Editing a minibinder against a transglycosylase SLT domain protein

The target was a transglycosylase SLT domain-containing protein from Alphaproteobacteria: MPVYLLRWGALALALFTVGCGSSDRMPRNTEDICAIYQDNPHWRRAVAQARDKWGAPEEVKMAIIWRESSFRAEARPPRTYTPGIPTGRVSSAYGYSQAIDGTWDWYEKDTGHSGDRDEFEDAIDFVGWYMAKTRRANGVAMNDAYNQYLNYHEGHAGYRRGDWRNKAWLMRAAAQVQAQADRYRLQASRCRA

The starting design was an 80-residue minibinder: EPPAELRAQNDFIEIQLDLLDRLLADGEGSKEDKLEIVNRLLAILARIRPEKIENPSYRRDLRRRKKRAAEIKRRIEAAA

This is the structural model for those sequences.
Amino acid sequence: MPVYLLRWGALALALFTVGCGSSDRMPRNTEDICAIYQDNPHWRRAVAQARDKWGAPEEVKMAIIWRESSFRAEARPPRTYTPGIPTGRVSSAYGYSQAIDGTWDWYEKDTGHSGDRDEFEDAIDFVGWYMAKTRRANGVAMNDAYNQYLNYHEGHAGYRRGDWRNKAWLMRAAAQVQAQADRYRLQASRCRA
Amino acid sequence: EPPAELRAQNDFIEIQLDLLDRLLADGEGSKEDKLEIVNRLLAILARIRPEKIENPSYRRDLRRRKKRAAEIKRRIEAAA
Repeated sequence: MPVYLLRWGALALALFTVGCGSSDRMPRNTEDICAIYQDNPHWRRAVAQARDKWGAPEEVKMAIIWRESSFRAEARPPRTYTPGIPTGRVSSAYGYSQAIDGTWDWYEKDTGHSGDRDEFEDAIDFVGWYMAKTRRANGVAMNDAYNQYLNYHEGHAGYRRGDWRNKAWLMRAAAQVQAQADRYRLQASRCRA
Repeated sequence: EPPAELRAQNDFIEIQLDLLDRLLADGEGSKEDKLEIVNRLLAILARIRPEKIENPSYRRDLRRRKKRAAEIKRRIEAAA
């Protein structure tokens, strides 16, 4: 899906955190991966499970989630320009990963897993799965967050077409994802749990 | 404004230098890891030939960026 795997959904309304039974909470400091895990310790296990299943590094998956939703469970893209009038949203992107309906359906059909985009364990598994597909389709190294994000946003065929080379804003976003992945990687060795 | 690809390369380098500034300010990451990042950026910058850049403003920006990367490297080296 080439257009708008959305990066503006971070501040959409929804506050339905899944605190009940899961102890999930909105991380208070998303610039520090250890602080993220202190707010949700079971997230680190989910991240490790997706890494082991898909070969997808911790820091890249977390940087993509950071970019797509800033770790908001129920993130949605912004509505159209007329905010006083209920209008459609710019895409069907939803949740931690901001996966759109079609890409999420592909994930569920391909893996046989039925999951929810607002459940962190499912979202981080989806990101890892998508990264593995990117590696297979376009030969992008799993630790290459820049190109992994370009594929995530443009889709695999869109990446090969190369239209993203004319989108300075997208290449800047991909550079930000790479920097955040590097930051998380350098931090992760000091996390206590 | 520079062509999109040149702008993207400049943005990438600036964003990574901003990361290094924040890591130094927060005392995060090993000296070795920070040196690996800045040395890679310096290598990228070294391959850009200023005499092949016709626009004087872009040449000045390149020189400024090289200076910034070198200064950040000195700060990494000076950190204990």

The site lay mainly along a helix near the target's C-terminus, where Ala175 and Ala179 sat among long side chains such as Arg172, Arg183 and Leu186, with Tyr146 alongside. The binder's first helix ran along this surface, and the following loop and second helix met its far end. Every structure and every effect on binding described here was computed, and none was measured.

1. F12W enlarged a phenylalanine in the binder's first helix that packed against the target's Tyr146, Ala175 and Gln178. The variant was predicted to bind far worse than the starting design. No reliable pose emerged, so one can only infer that the indole was too bulky for this spot.

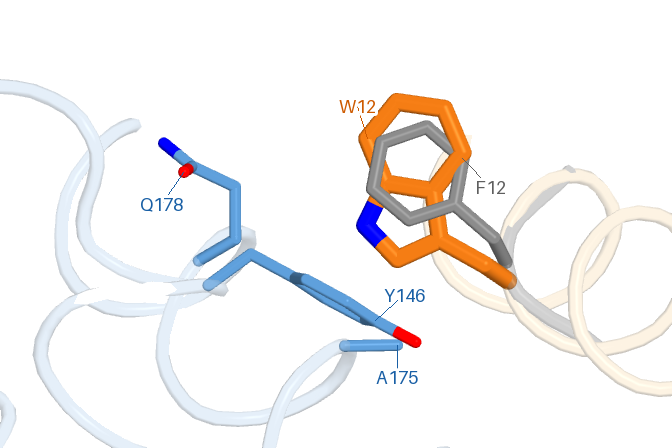
F12W overlaid on the earlier pose near target Tyr146, Ala175 and Gln178, with the old side chain gray, the new one orange and target residues blue. In every panel, a dashed line is a polar contact in that particular model; the text goes by what most predictions agree on, which may be fewer bonds.

2. L23K replaced a first-helix leucine that only grazed the target's Arg183 and Leu186. Upon this edit, the predicted complex became far less favorable. The binder had no dependable placement, perhaps because lysine brought positive charge toward Arg183 or disturbed the binder's own hydrophobic packing.

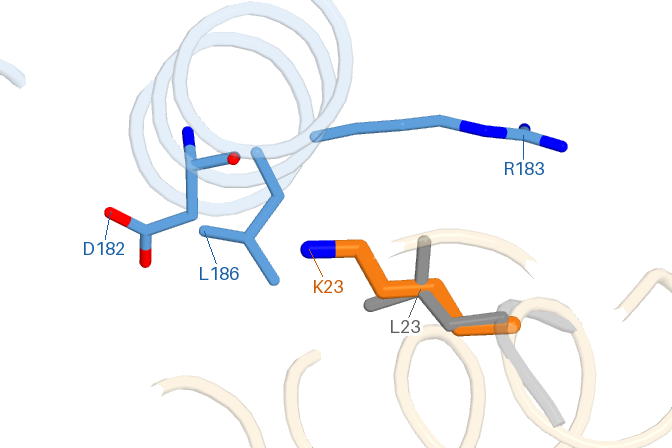
L23K superimposed on the earlier pose, beside target Asp182, Arg183 and Leu186.

3. I15H changed a first-helix isoleucine lying against the target's Arg172, Ala175 and Gln176. This variant was expected to bind much worse. Its pose was unresolved, but a polar ring would plausibly be a poor cover for an alanine methyl and the aliphatic stems around it.

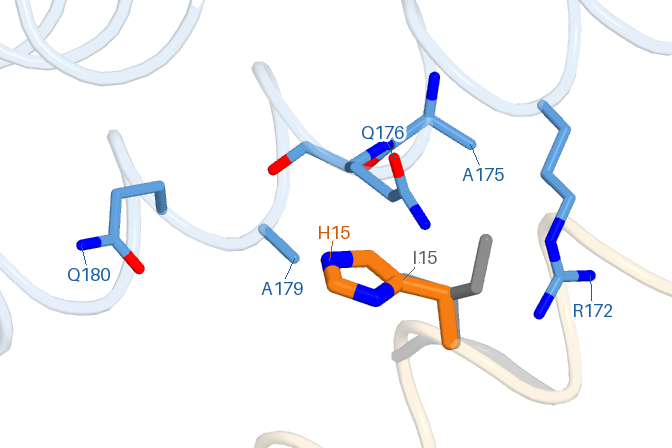
I15H overlaid on the earlier pose, with target Arg172, Ala175, Gln176 and Ala179.

4. F12L returned to the binder's phenylalanine on target Tyr146, Ala175 and Gln178. It was dropped, since predicted binding fell sharply. Again there was no trustworthy pose. With both a larger and a smaller hydrophobe faring badly, the site seemed to need the particular size and flat shape of a phenyl ring.

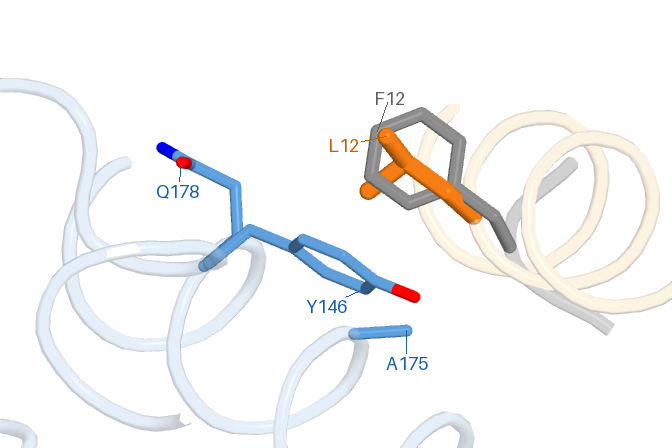
F12L with target Tyr146, Ala175 and Gln178.

5. K34L altered a second-helix lysine that brushed the target's Leu186. The variant showed essentially unchanged predicted binding and was not adopted. Leucine made the same glancing contact, presumably burying too little surface for its hydrophobicity to matter.

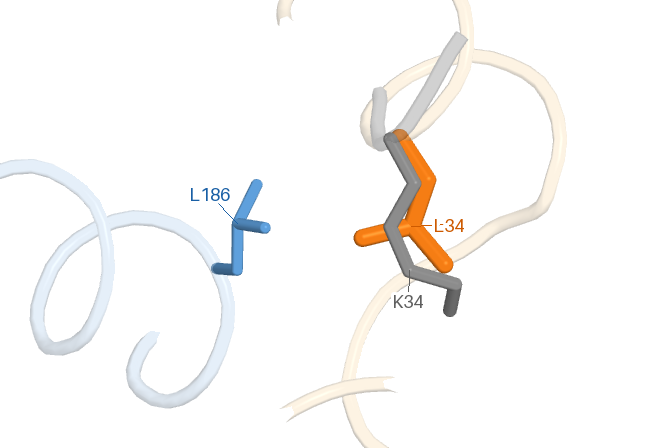
K34L beside target Leu186.

6. D33E lengthened a second-helix aspartate resting on the target's Leu186. The modelled variant engaged the target about as strongly as the incumbent, still the starting design, which stayed in place. Glutamate kept the Leu186 contact, while the binder's Glu28 switched its salt bridge from target Arg190 to Arg183, apparently an even trade.

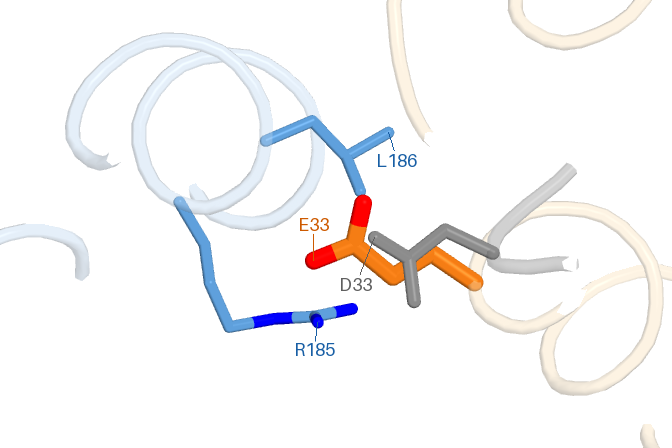
D33E with target Arg185 and Leu186.

7. Q16N shortened a first-helix glutamine that packed on the target's Ala179. Here the prediction was for better binding, and the variant became the incumbent. Asparagine only skimmed target Ala179 and Asp182. The binder's Asp11 gained packing against target Arg172, while its Phe12 lost contact with Gln178. A shorter side chain may have let the helices settle together more comfortably.

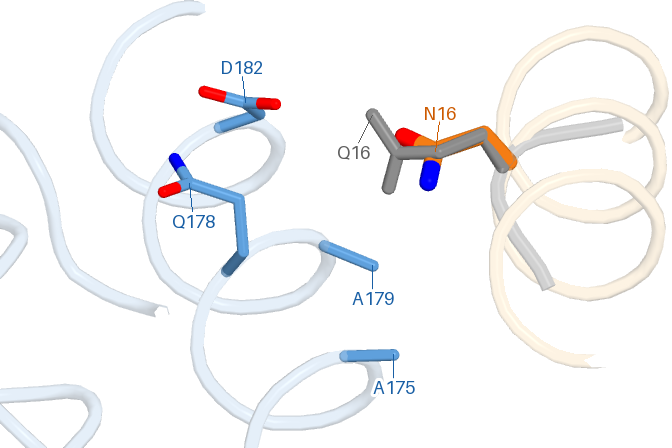
Q16N among target Ala175, Gln178, Ala179 and Asp182.

8. L17S replaced a first-helix leucine that had no persistent contact with the target. With this edit the computed complex was less favorable than the Q16N incumbent. Serine made no lasting contact either, yet the binder's Asp26 lost a salt bridge to target Arg183, and its Glu28 lost both a hydrogen bond and packing with Gln187. Leu17 may have braced the fold that positioned them.

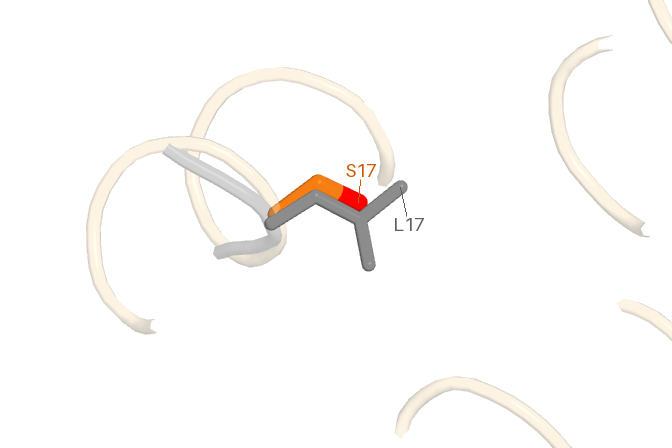
L17S, with no target residue close enough to draw.

9. I44F changed a second-helix isoleucine that likewise lacked steady target contact. The variant was expected to bind better and was carried forward, giving Q16N/I44F. The new ring made no stable contact itself, but the binder's Leu19 now packed on target Asp182 and its Ile37 on Leu186, although Glu28 lost its hydrogen bond to Gln187. The benefit was probably indirect, through an adjustment of the binder's helices.

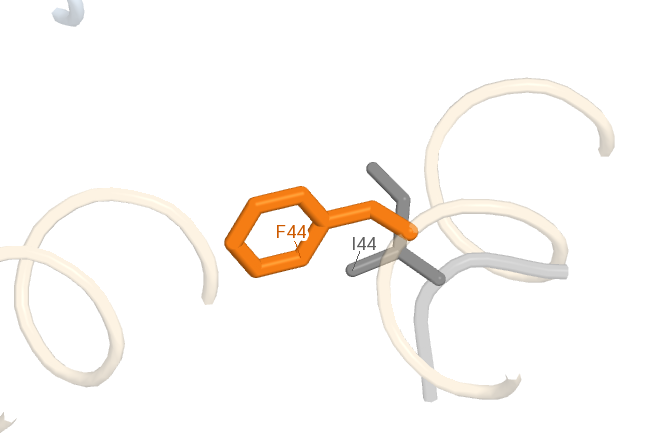
I44F, with no target residue near enough to be shown.

10. G29H added a side chain to a binder loop glycine that lightly touched the target's Leu186. It was set aside, with predicted binding far below the incumbent's. Histidine did pack on Leu186, but the binder's Ile15 lost contact with target Gln176, and its Glu28 with Gln187. The turn may have needed a backbone conformation that glycine adopts most easily.

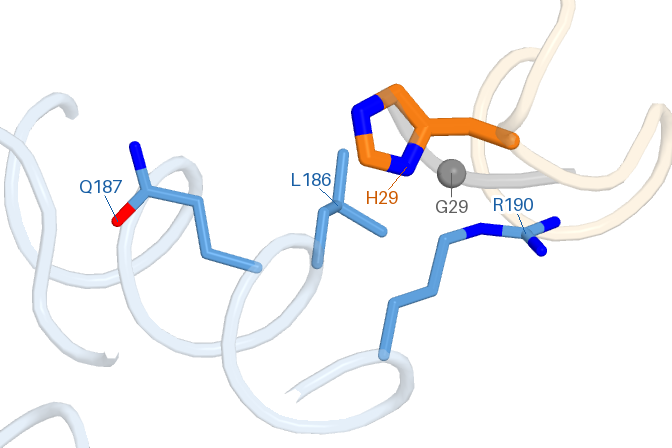
G29H near target Leu186, Gln187 and Arg190.

11. I15E revisited the binder's isoleucine, which in the incumbent lay on target Ala175 and Gln176. The variant showed much poorer predicted binding. No convincing pose was found, despite the chance of pairing with nearby target Arg172. Together with histidine, this suggested that the position needed a nonpolar side chain.

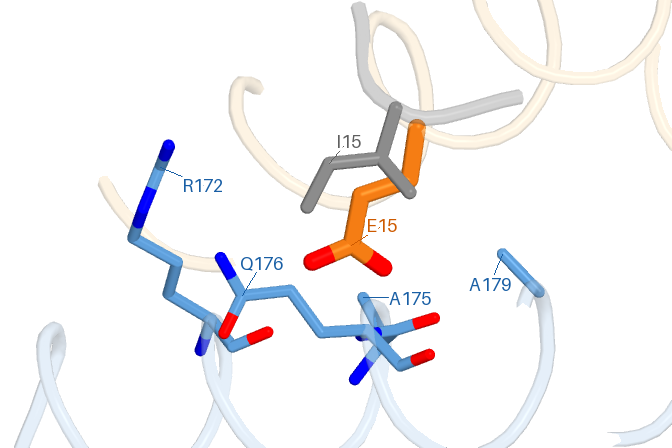
I15E overlaid on the earlier pose, near target Arg172, Ala175, Gln176 and Ala179.

12. L19Y enlarged a first-helix leucine nestled against the target's Ala179, Asp182 and Arg183. This variant was predicted to engage the target far less strongly than the incumbent. Its placement was uncertain, and the likeliest explanation was that a long, rigid phenol could not fit where the helices met closely over an alanine.

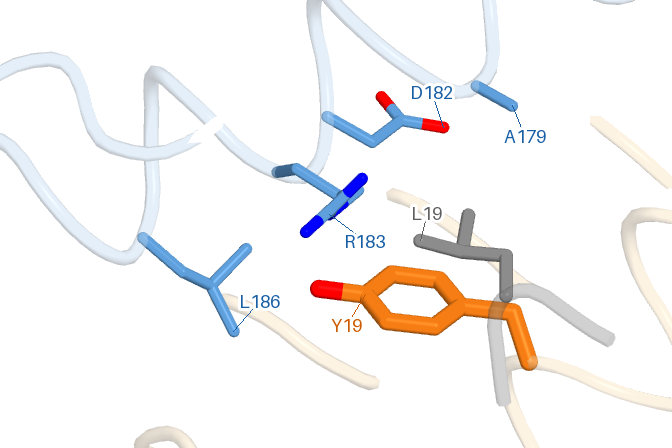
L19Y with target Ala179, Asp182, Arg183 and Leu186.

13. A8G removed a first-helix methyl group that packed on the target's Met171. Predicted binding improved, and Q16N/I44F/A8G became the incumbent. Glycine only grazed target Ala168 and Met171, but the binder's Glu5 gained a backbone-to-backbone hydrogen bond with target Arg165, and its Phe44 now reached Tyr146. Glycine usually destabilizes a helix, but here it may have allowed a closer approach. Packing was lost between binder Ala4 and target Ala168, Ile15 and Gln176, and Glu28 and Gln187. The last two had also vanished with G29H, so they were unlikely to explain that result alone.

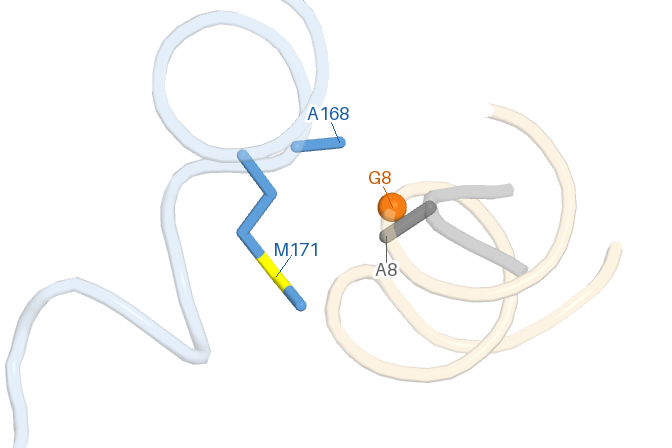
A8G beside target Ala168 and Met171.

14. R22E reversed the charge of a first-helix arginine that had started close to the target's Arg183 but by now made no steady contact. Upon this edit, the modelled complex was less favorable, and the incumbent stayed. Glutamate formed a salt bridge with Arg183, and the binder's Ile15 regained packing on target Arg172, but its Phe44 left Tyr146. An exposed ion pair may have been worth less than that aromatic contact.

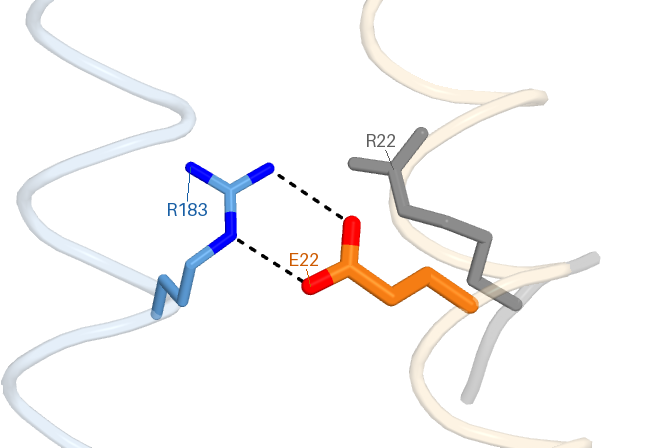
R22E next to target Arg183.

15. D33I replaced the second-helix aspartate, which in the incumbent formed a salt bridge with target Arg185 and packed on Leu186. The variant was expected to bind far worse and was rejected. Isoleucine packed on both residues, but the salt bridge was gone, and the binder's Phe44 again lost target Tyr146. Since glutamate had been tolerated earlier, the negative charge probably mattered more than side-chain length.

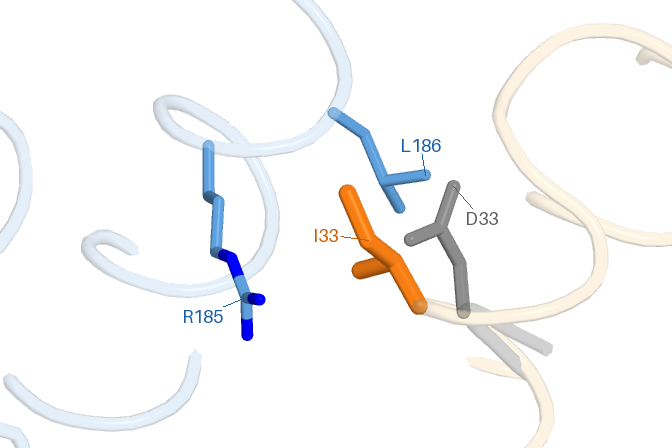
D33I against target Arg185 and Leu186.

The best design was A8G/Q16N/I44F, predicted to bind far better than the start, with a confidently modelled interface: EPPAELRGQNDFIEINLDLLDRLLADGEGSKEDKLEIVNRLLAFLARIRPEKIENPSYRRDLRRRKKRAAEIKRRIEAAA

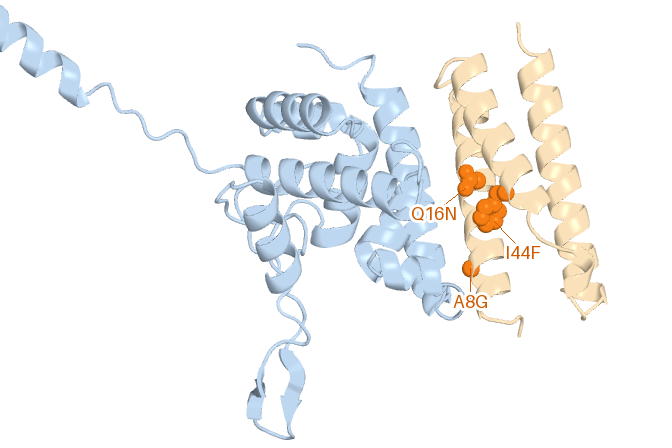
The final complex, with the target pale blue, the binder pale orange and the side chains changed from the start as orange spheres.

For this target, the predictions favored a closely fitted hydrophobic stripe on the binder: Phe12 against target Tyr146 and Ala175, Ile15 over Ala175, Leu19 over Ala179 and Leu23 at Leu186. They also favored less bulk at binder positions 8 and 16, and phenylalanine at 44, which ultimately joined Phe12 on target Tyr146.

Complementary charges bordered that stripe. An acidic residue was favored at binder position 33, facing target Arg185. The final model also paired binder Glu5 with target Arg165, Asp11 with Arg172, Glu36 with Arg185 and Arg40 with Asp182, though none of these four positions was varied.

The predictions argued against resizing the binder's Phe12, enlarging Leu19, putting polar or charged groups at 15 or 23, and disturbing Leu17 or Gly29, which probably supported the fold. A new local contact, even a salt bridge, did not ensure better predicted binding when packing elsewhere was lost.